A helical minibinder against a Terriglobus SRPBCC protein

A phenylalanine in a loop of the target, just ahead of a helix, was the landmark of this binding site. The target was a ligand-binding SRPBCC domain-containing protein from Terriglobus, and the starting design was a minibinder of 83 residues. All structures here were computer models, and every effect on binding was predicted from them rather than measured.

Target sequence: MAEWTQDGDTFTLRDTAVVKAPIDRCFQLTCCIALVREELGMKPVTGRTEGLVQHGDEVRWEGWQLGLKHYHVTGISGYERPVFMQDSMLDGRFRTFQHDHHLRELPNDAGTELQDEVRFSLPFGFVGRLVARYVMVPHILRLLRSRFARIRRIAEGDAWRQYLPDEQTASHA

Starting design: MRPPTTPPEEFAARVRENVRRRDEESREYNEDFERVMERIEAGRARGAGLEDISPEDREVLRKYFEAARDYKGPFLRLYFPAR

That phenylalanine, the target's F124, lay between the binder's two helices, surrounded by S26, Y29 and N30 from the first and Y64, A67, A68 and Y71 from the second. The first helix also crossed the target's strands near E58 and L90 and its loop around G92. Mutations below always refer to the binder, and each mutant was made from, and compared with, the best design so far.

Against the target, P8->E/F11->I/Y79->F made for a better predicted binder. Proline 8 had lacked a steady partner, whereas glutamate hydrogen-bonded to the target's H55. The smaller I11 still covered the target's G75, S77 and L90, and F79 found its hydrophobic L130 and V131. The pose shifted, adding a salt bridge between binder E25 and target R93. No single mutation could be credited, and all three were carried forward.

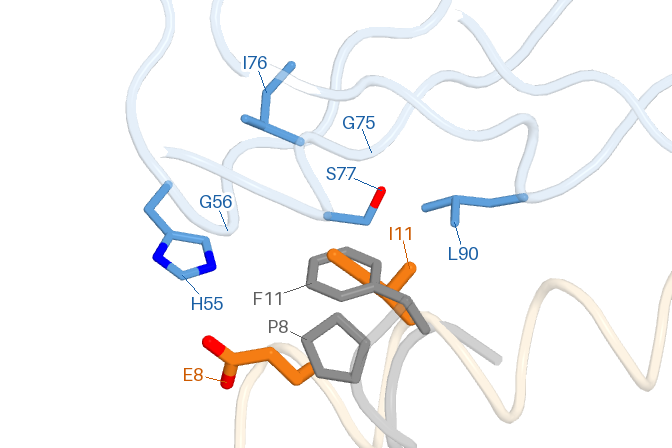
F11->I and P8->E near the target's H55, G75, S77 and L90, with old side chains in gray, new ones in orange and target residues in blue. The close-ups each come from a single predicted structure, whose polar contacts are dashed; the text counts only contacts that most of the models share.

If R14->Q/F79->E was engineered into this binder, the target was predicted to find it a far looser partner. R14 had formed a salt bridge with the target's E58, and F79 had rested on its L130 and V131. The mutant could not be placed reliably, so its contacts were unknown. Removing a charge pair while bringing a carboxylate to a greasy surface was a plausible cause.

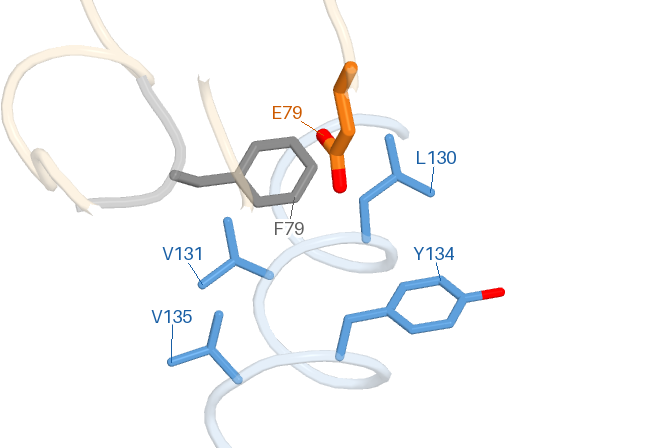
F79->E, laid onto the earlier design's pose, with the target's L130, V131, Y134 and V135.

Y64->K/Y71->N/P74->Y greatly weakened predicted binding. Y64 had hydrogen-bonded to the backbone of the target's F124, F126 and V127, but lysine held nothing steadily. N71 still touched the target's R93, though it gave up tyrosine's hydrogen bond there and its contact with P123 and F124. Position 74 traded the target's R93 and F94 for L68 as the pose moved. Stripping two aromatic rings from around the F124 loop probably did much of the damage.

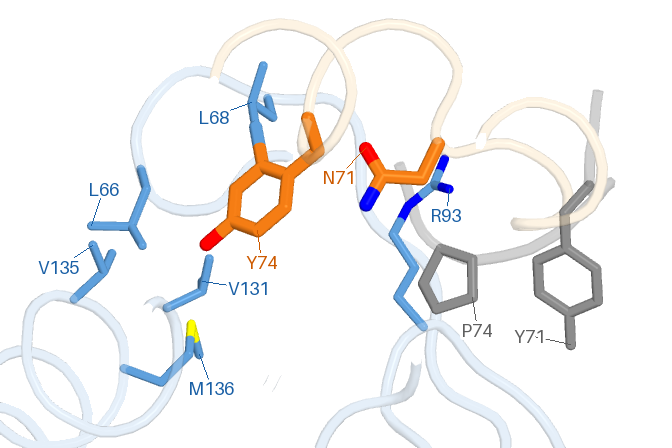
P74->Y and Y71->N, with the old binder laid onto the new pose, near the target's L68, R93 and V131.

With the best design so far as the baseline, R21->Q/Y64->F/L76->F lowered predicted affinity. Position 21 only grazed the target's D91 before and after, and F76 added the target's L68 to an existing contact with V131. F64 stayed against the target's V127 but, having no hydroxyl, lost the hydrogen bonds to the backbone. This suggested that a ring alone was not enough at position 64.

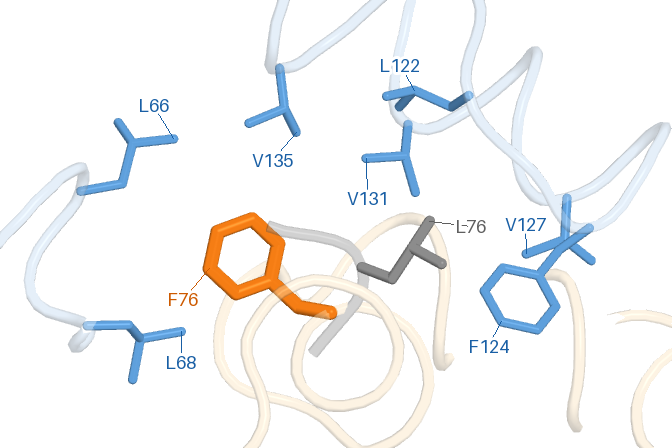
L76->F among the target's L66, L68, V131 and V135.

I11->W/R14->Q/F75->I made for a worse binder in the models. Tryptophan spread more widely over the target's strands and hydrogen-bonded to its E58, but Q14 lost the salt bridge to that same residue. F75 had lain against the target's Q65, L66, V135, M136 and H139, whereas in the shifted pose isoleucine only brushed R93 and F94. The broader footprint at position 11 apparently could not repay these losses.

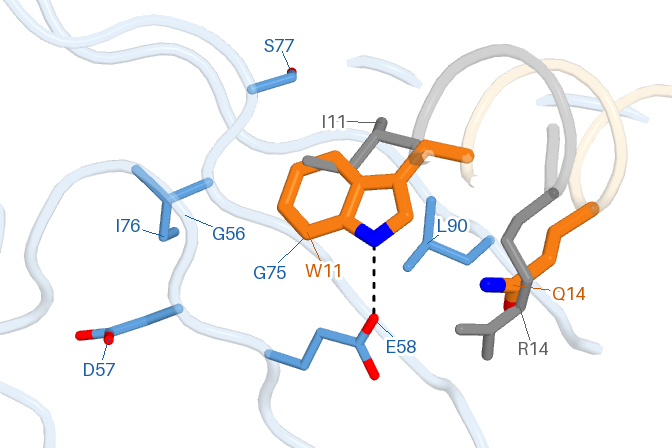
I11->W and R14->Q over the target's E58, G75, S77 and L90.

With E8->D/F33->M/Y64->W built in, the binder was expected to be a looser partner. Aspartate kept the hydrogen bond to the target's H55 but fitted less closely against it. M33 let go of the target's F126, and W64 made no lasting contact. The pose changed, and binder A67 and A68 left the target's F124. Like lysine and phenylalanine, tryptophan failed to reproduce the hydrogen bonds of Y64.

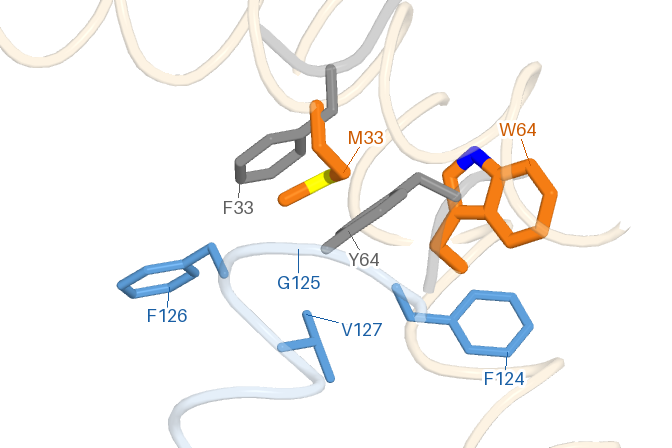
Y64->W and F33->M beside the target's F124, F126 and V127.

S26->L/F79->Y improved predicted binding. Leucine reached the target's P123 as well as F124, and the restored tyrosine lay along its V131, V135 and M136. The binder also settled differently, with E8 gaining a hydrogen bond to the backbone of the target's G56 while N18 lost its own to G92. Extra hydrophobic contact may have helped, but its effect could not be separated from this rearrangement. Both mutations were kept in the new best design so far.

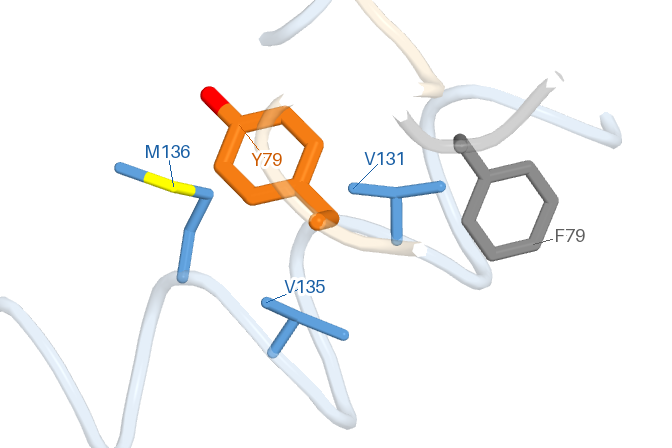
F79->Y, with the old binder laid onto the new pose, against the target's V131, V135 and M136.

Relative to that design, R22->K/L78->A reduced computed affinity. R22 had hydrogen-bonded to the backbone of the target's L90 and R95. Lysine bonded instead to G92 and F94 and formed a salt bridge with D91, which looked like a reasonable exchange. Alanine, however, was too short to keep leucine's contacts with the target's Q65 and R93, and binder E8 lost its hold on the target's G56, S77 and G78. Either loss may have outweighed the new charge pair.

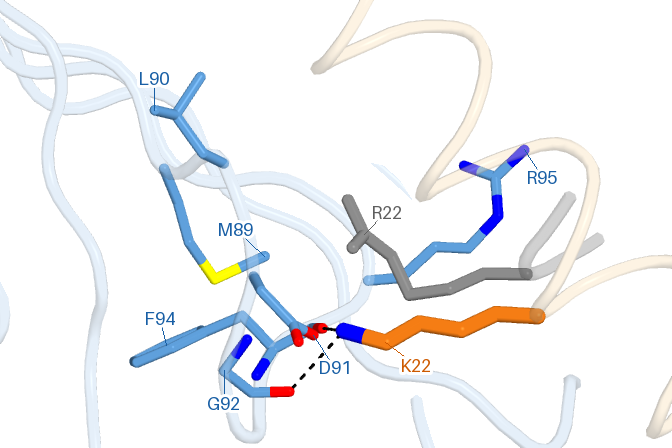
R22->K with the target's L90, D91, G92, F94 and R95.

Against the target, R22->Q/L26->N gave a poorer predicted binder. Glutamine touched the target's R95 but made none of arginine's hydrogen bonds to the backbone, and asparagine retained the target's F124 while losing P123. The backbone carbonyls of this region probably suited a long, positively charged donor better than a neutral amide, although position 26 could also have contributed.

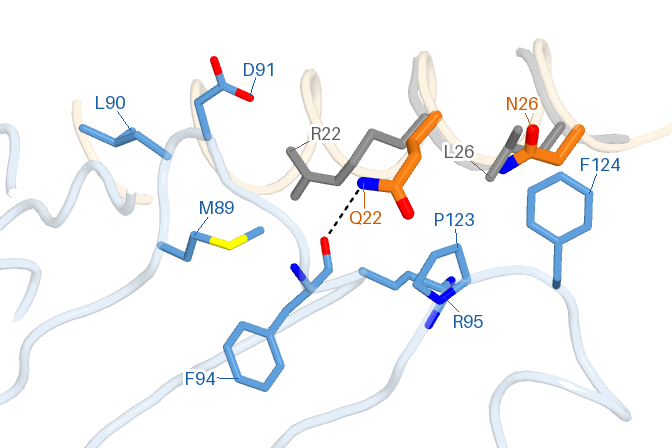
R22->Q and L26->N near the target's L90, R95, P123 and F124.

If E8->K/F33->L was introduced, the target was expected to find the binder a much looser partner. Lysine remained near the target's H55 and S77, hydrogen-bonding to H55 only through backbone, and lost glutamate's contacts with G56, G78 and Y79. L33 no longer reached the target's F126. Separate parts of the interface thus gave way together, and binder R22 also lost its hydrogen bond to the target's L90.

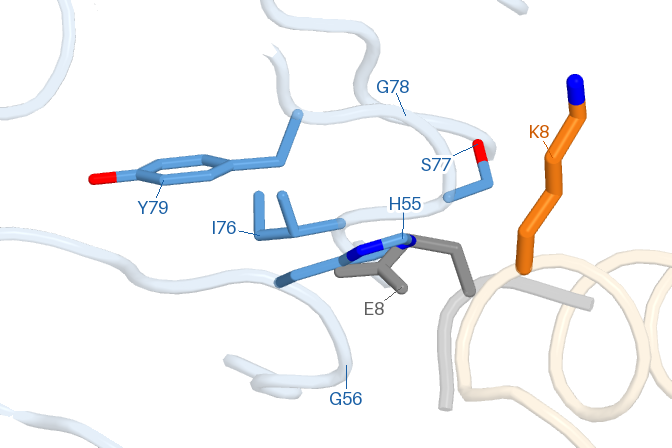
E8->K beside the target's H55, G56, S77 and Y79.

E8->K/F33->M/A68->S sharply weakened modelled binding. Here M33 still touched the target's F126, and S68 met its F124 as alanine had. K8 merely leaned on the target's H55, with no hydrogen bond. A second large loss with lysine, this time with the F126 contact intact, pointed to the charge reversal at position 8, though neither mutant tested it alone.

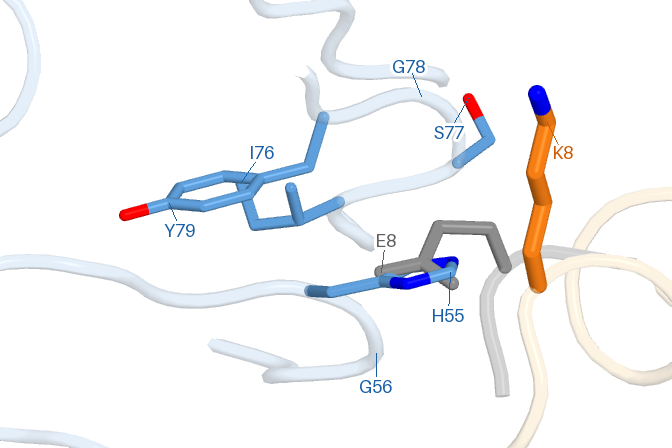
E8->K with the target's H55, G56, S77 and G78.

With the best design so far as the baseline, L26->S/K72->Y raised predicted affinity. K72 had paired with the target's D91 and bonded to the backbone of G92. In a shifted pose, tyrosine nestled among the target's L122, V127, G128 and V131 and hydrogen-bonded to the backbone of P123. Serine 26 gave up the target's P123 but kept F124. The tyrosine was the likelier source of the gain, since it combined nonpolar contact with a polar anchor. Both mutations were carried forward.

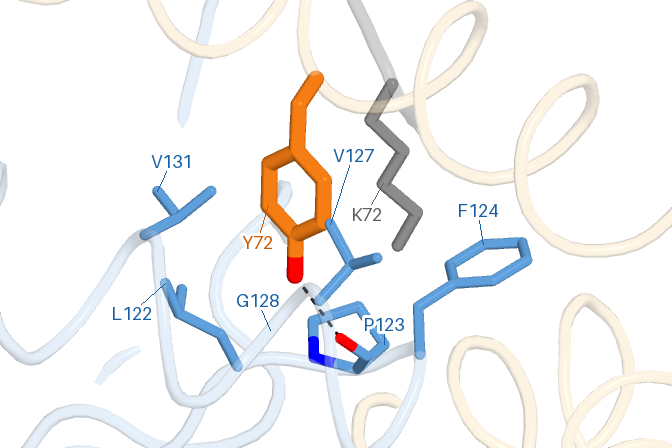
K72->Y, with the old binder laid onto the new pose, among the target's L122, P123, V127, G128 and V131.

A67->L/F75->L made for a worse predicted binder. Alanine had fitted against the target's F124, yet the larger leucine scarcely touched it. F75 had spanned the target's R93, F94, L122 and M136, of which L75 retained only M136. As with isoleucine earlier, an aliphatic side chain at position 75 seemed unable to cover the surface reached by the ring.

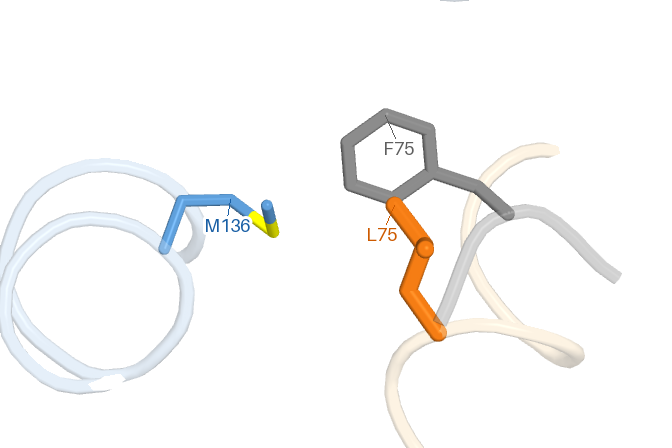
F75->L, with the old binder laid onto the new pose, next to the target's M136.

Engineering in I11->V/N18->T/S26->E was predicted to give the target a looser partner. Valine touched the same strand residues as isoleucine, and E26 hydrogen-bonded to the backbone of the target's F124. The clearest loss was at position 18, where asparagine had bonded to the backbone of the target's G92, F94 and R95, while threonine bonded only to L90. The shorter, branched side chain was probably a poor substitute for the amide.

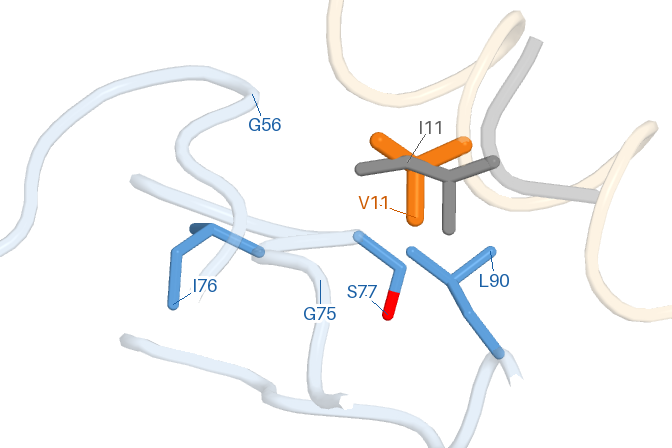
I11->V over the target's G56, G75, I76, S77 and L90.

I11->S/R14->K/F33->V weakened binding in the models. Lysine preserved both the salt bridge to the target's E58 and the contact with L90. Serine, however, touched only the target's S77, where isoleucine had also covered G56, G75, I76 and L90, and valine fell short of F126. Lost hydrophobic contact seemed the most likely explanation.

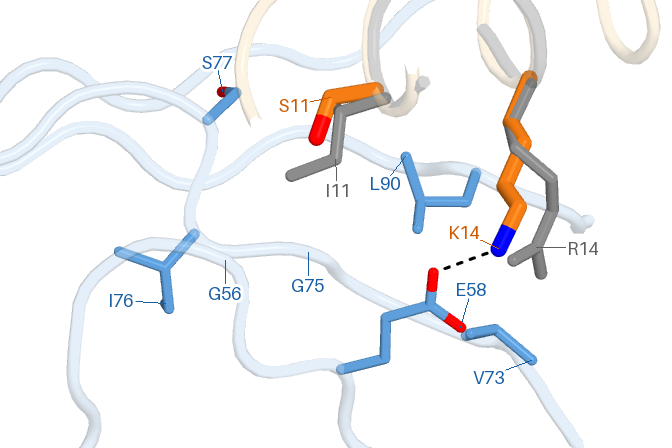
I11->S and R14->K near the target's E58, G75, S77 and L90.

Compared with the best design so far, R22->E/P81->E lowered predicted affinity by a wide margin. Position 81 hardly met the target's Q65 in either form. R22 had hydrogen-bonded to the backbone of the target's G92 and lain along R93, F94, R95 and P123, but glutamate kept only R95. Binder N18 also lost its bond to G92. Despite the target's nearby arginines, this spot appeared to need a hydrogen-bond donor rather than a negative charge.

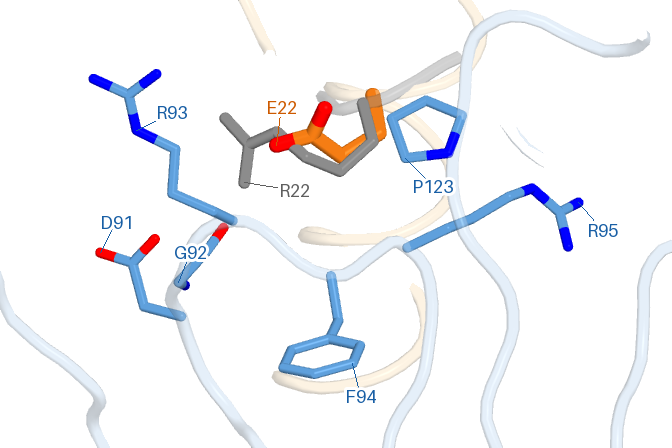
R22->E beside the target's G92, R93, F94, R95 and P123.

Against the target, S26->I/F80->Q made for a weaker computed binder. Isoleucine added the target's P123 to the contact with F124, as leucine once had. In the loop after the second helix, F80 had rested on the target's V135 and H139, and glutamine found no stable partner. Any benefit from bulk at position 26 was evidently too small to offset the accompanying losses.

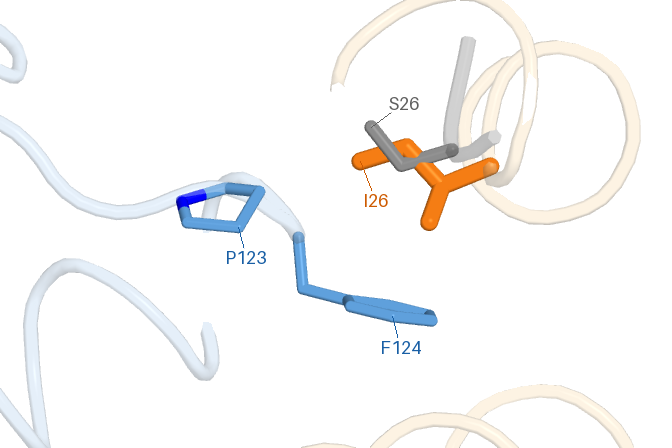
S26->I against the target's P123 and F124.

With R22->H/F33->V/L78->E in place, the binder was predicted to be a looser partner. Histidine kept most of arginine's contacts and bonded to the backbone of the target's G92 and F94. E78 gave up the target's M42 but gained a salt bridge to its R93 and a hydrogen bond to the backbone of its Y71. V33 again missed the target's F126. With gains and losses so mixed, the contacts did not clearly explain the decline.

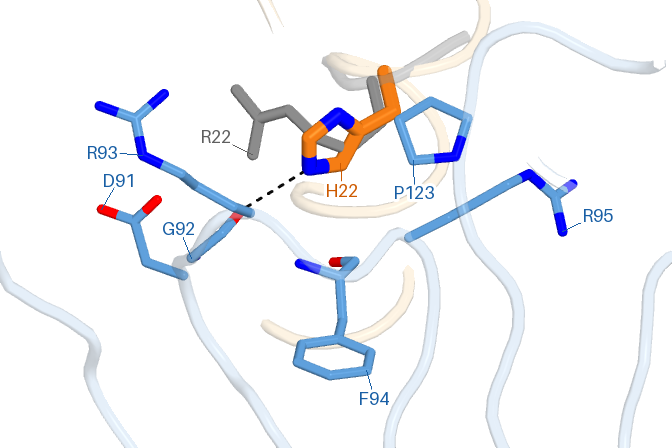
R22->H with the target's G92, R93, F94, R95 and P123.

The best design overall was the one reached with L26->S/K72->Y. Positions 26 and 79 had returned to their original residues, so it differed from the start only by P8->E/F11->I/K72->Y. It was predicted to bind far better than the starting design, with a confidently modelled interface.

Final design: MRPPTTPEEEIAARVRENVRRRDEESREYNEDFERVMERIEAGRARGAGLEDISPEDREVLRKYFEAARDYYGPFLRLYFPAR

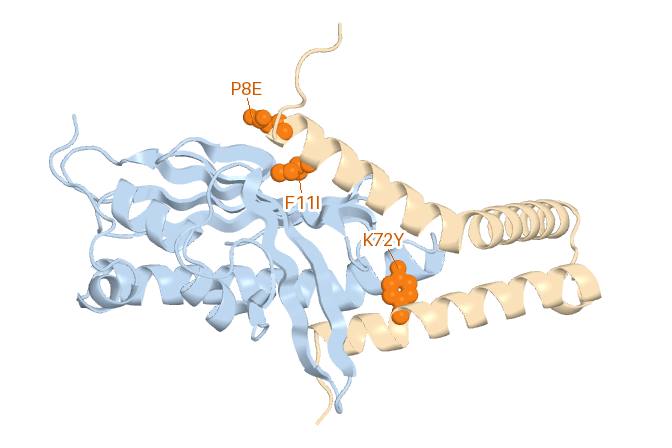
The final complex, with the target in pale blue, the binder in pale orange and the side chains that differ from the start as orange spheres.

Because mutations always came in groups, the preferences of this target were inferred from patterns across mutants. Along the binder's first helix, the predictions favored glutamate at 8 for the target's H55, a medium-sized hydrophobic residue at 11 over its strands, and a positive charge at 14 for its E58. Binder N18 and R22 supplied hydrogen bonds to the target's backbone around G92, and F33 reached its F126. Around the target's F124 loop, the favored binder residues were tyrosines at 64, 71 and 72, each offering a ring and a hydrogen bond, with small alanines at 67 and 68. Binder F75, L78, Y79 and F80 covered the largely hydrophobic surface that included the target's M42, F94, V135 and M136.

The predictions disfavored lysine at binder position 8, glutamate at 22 or 79, loss of the hydroxyl at 64, and replacement of the rings at 33, 71, 75 or 80. A larger side chain or a new salt bridge was not enough when hydrogen bonds to the target's backbone or aromatic contacts were given up in the same design.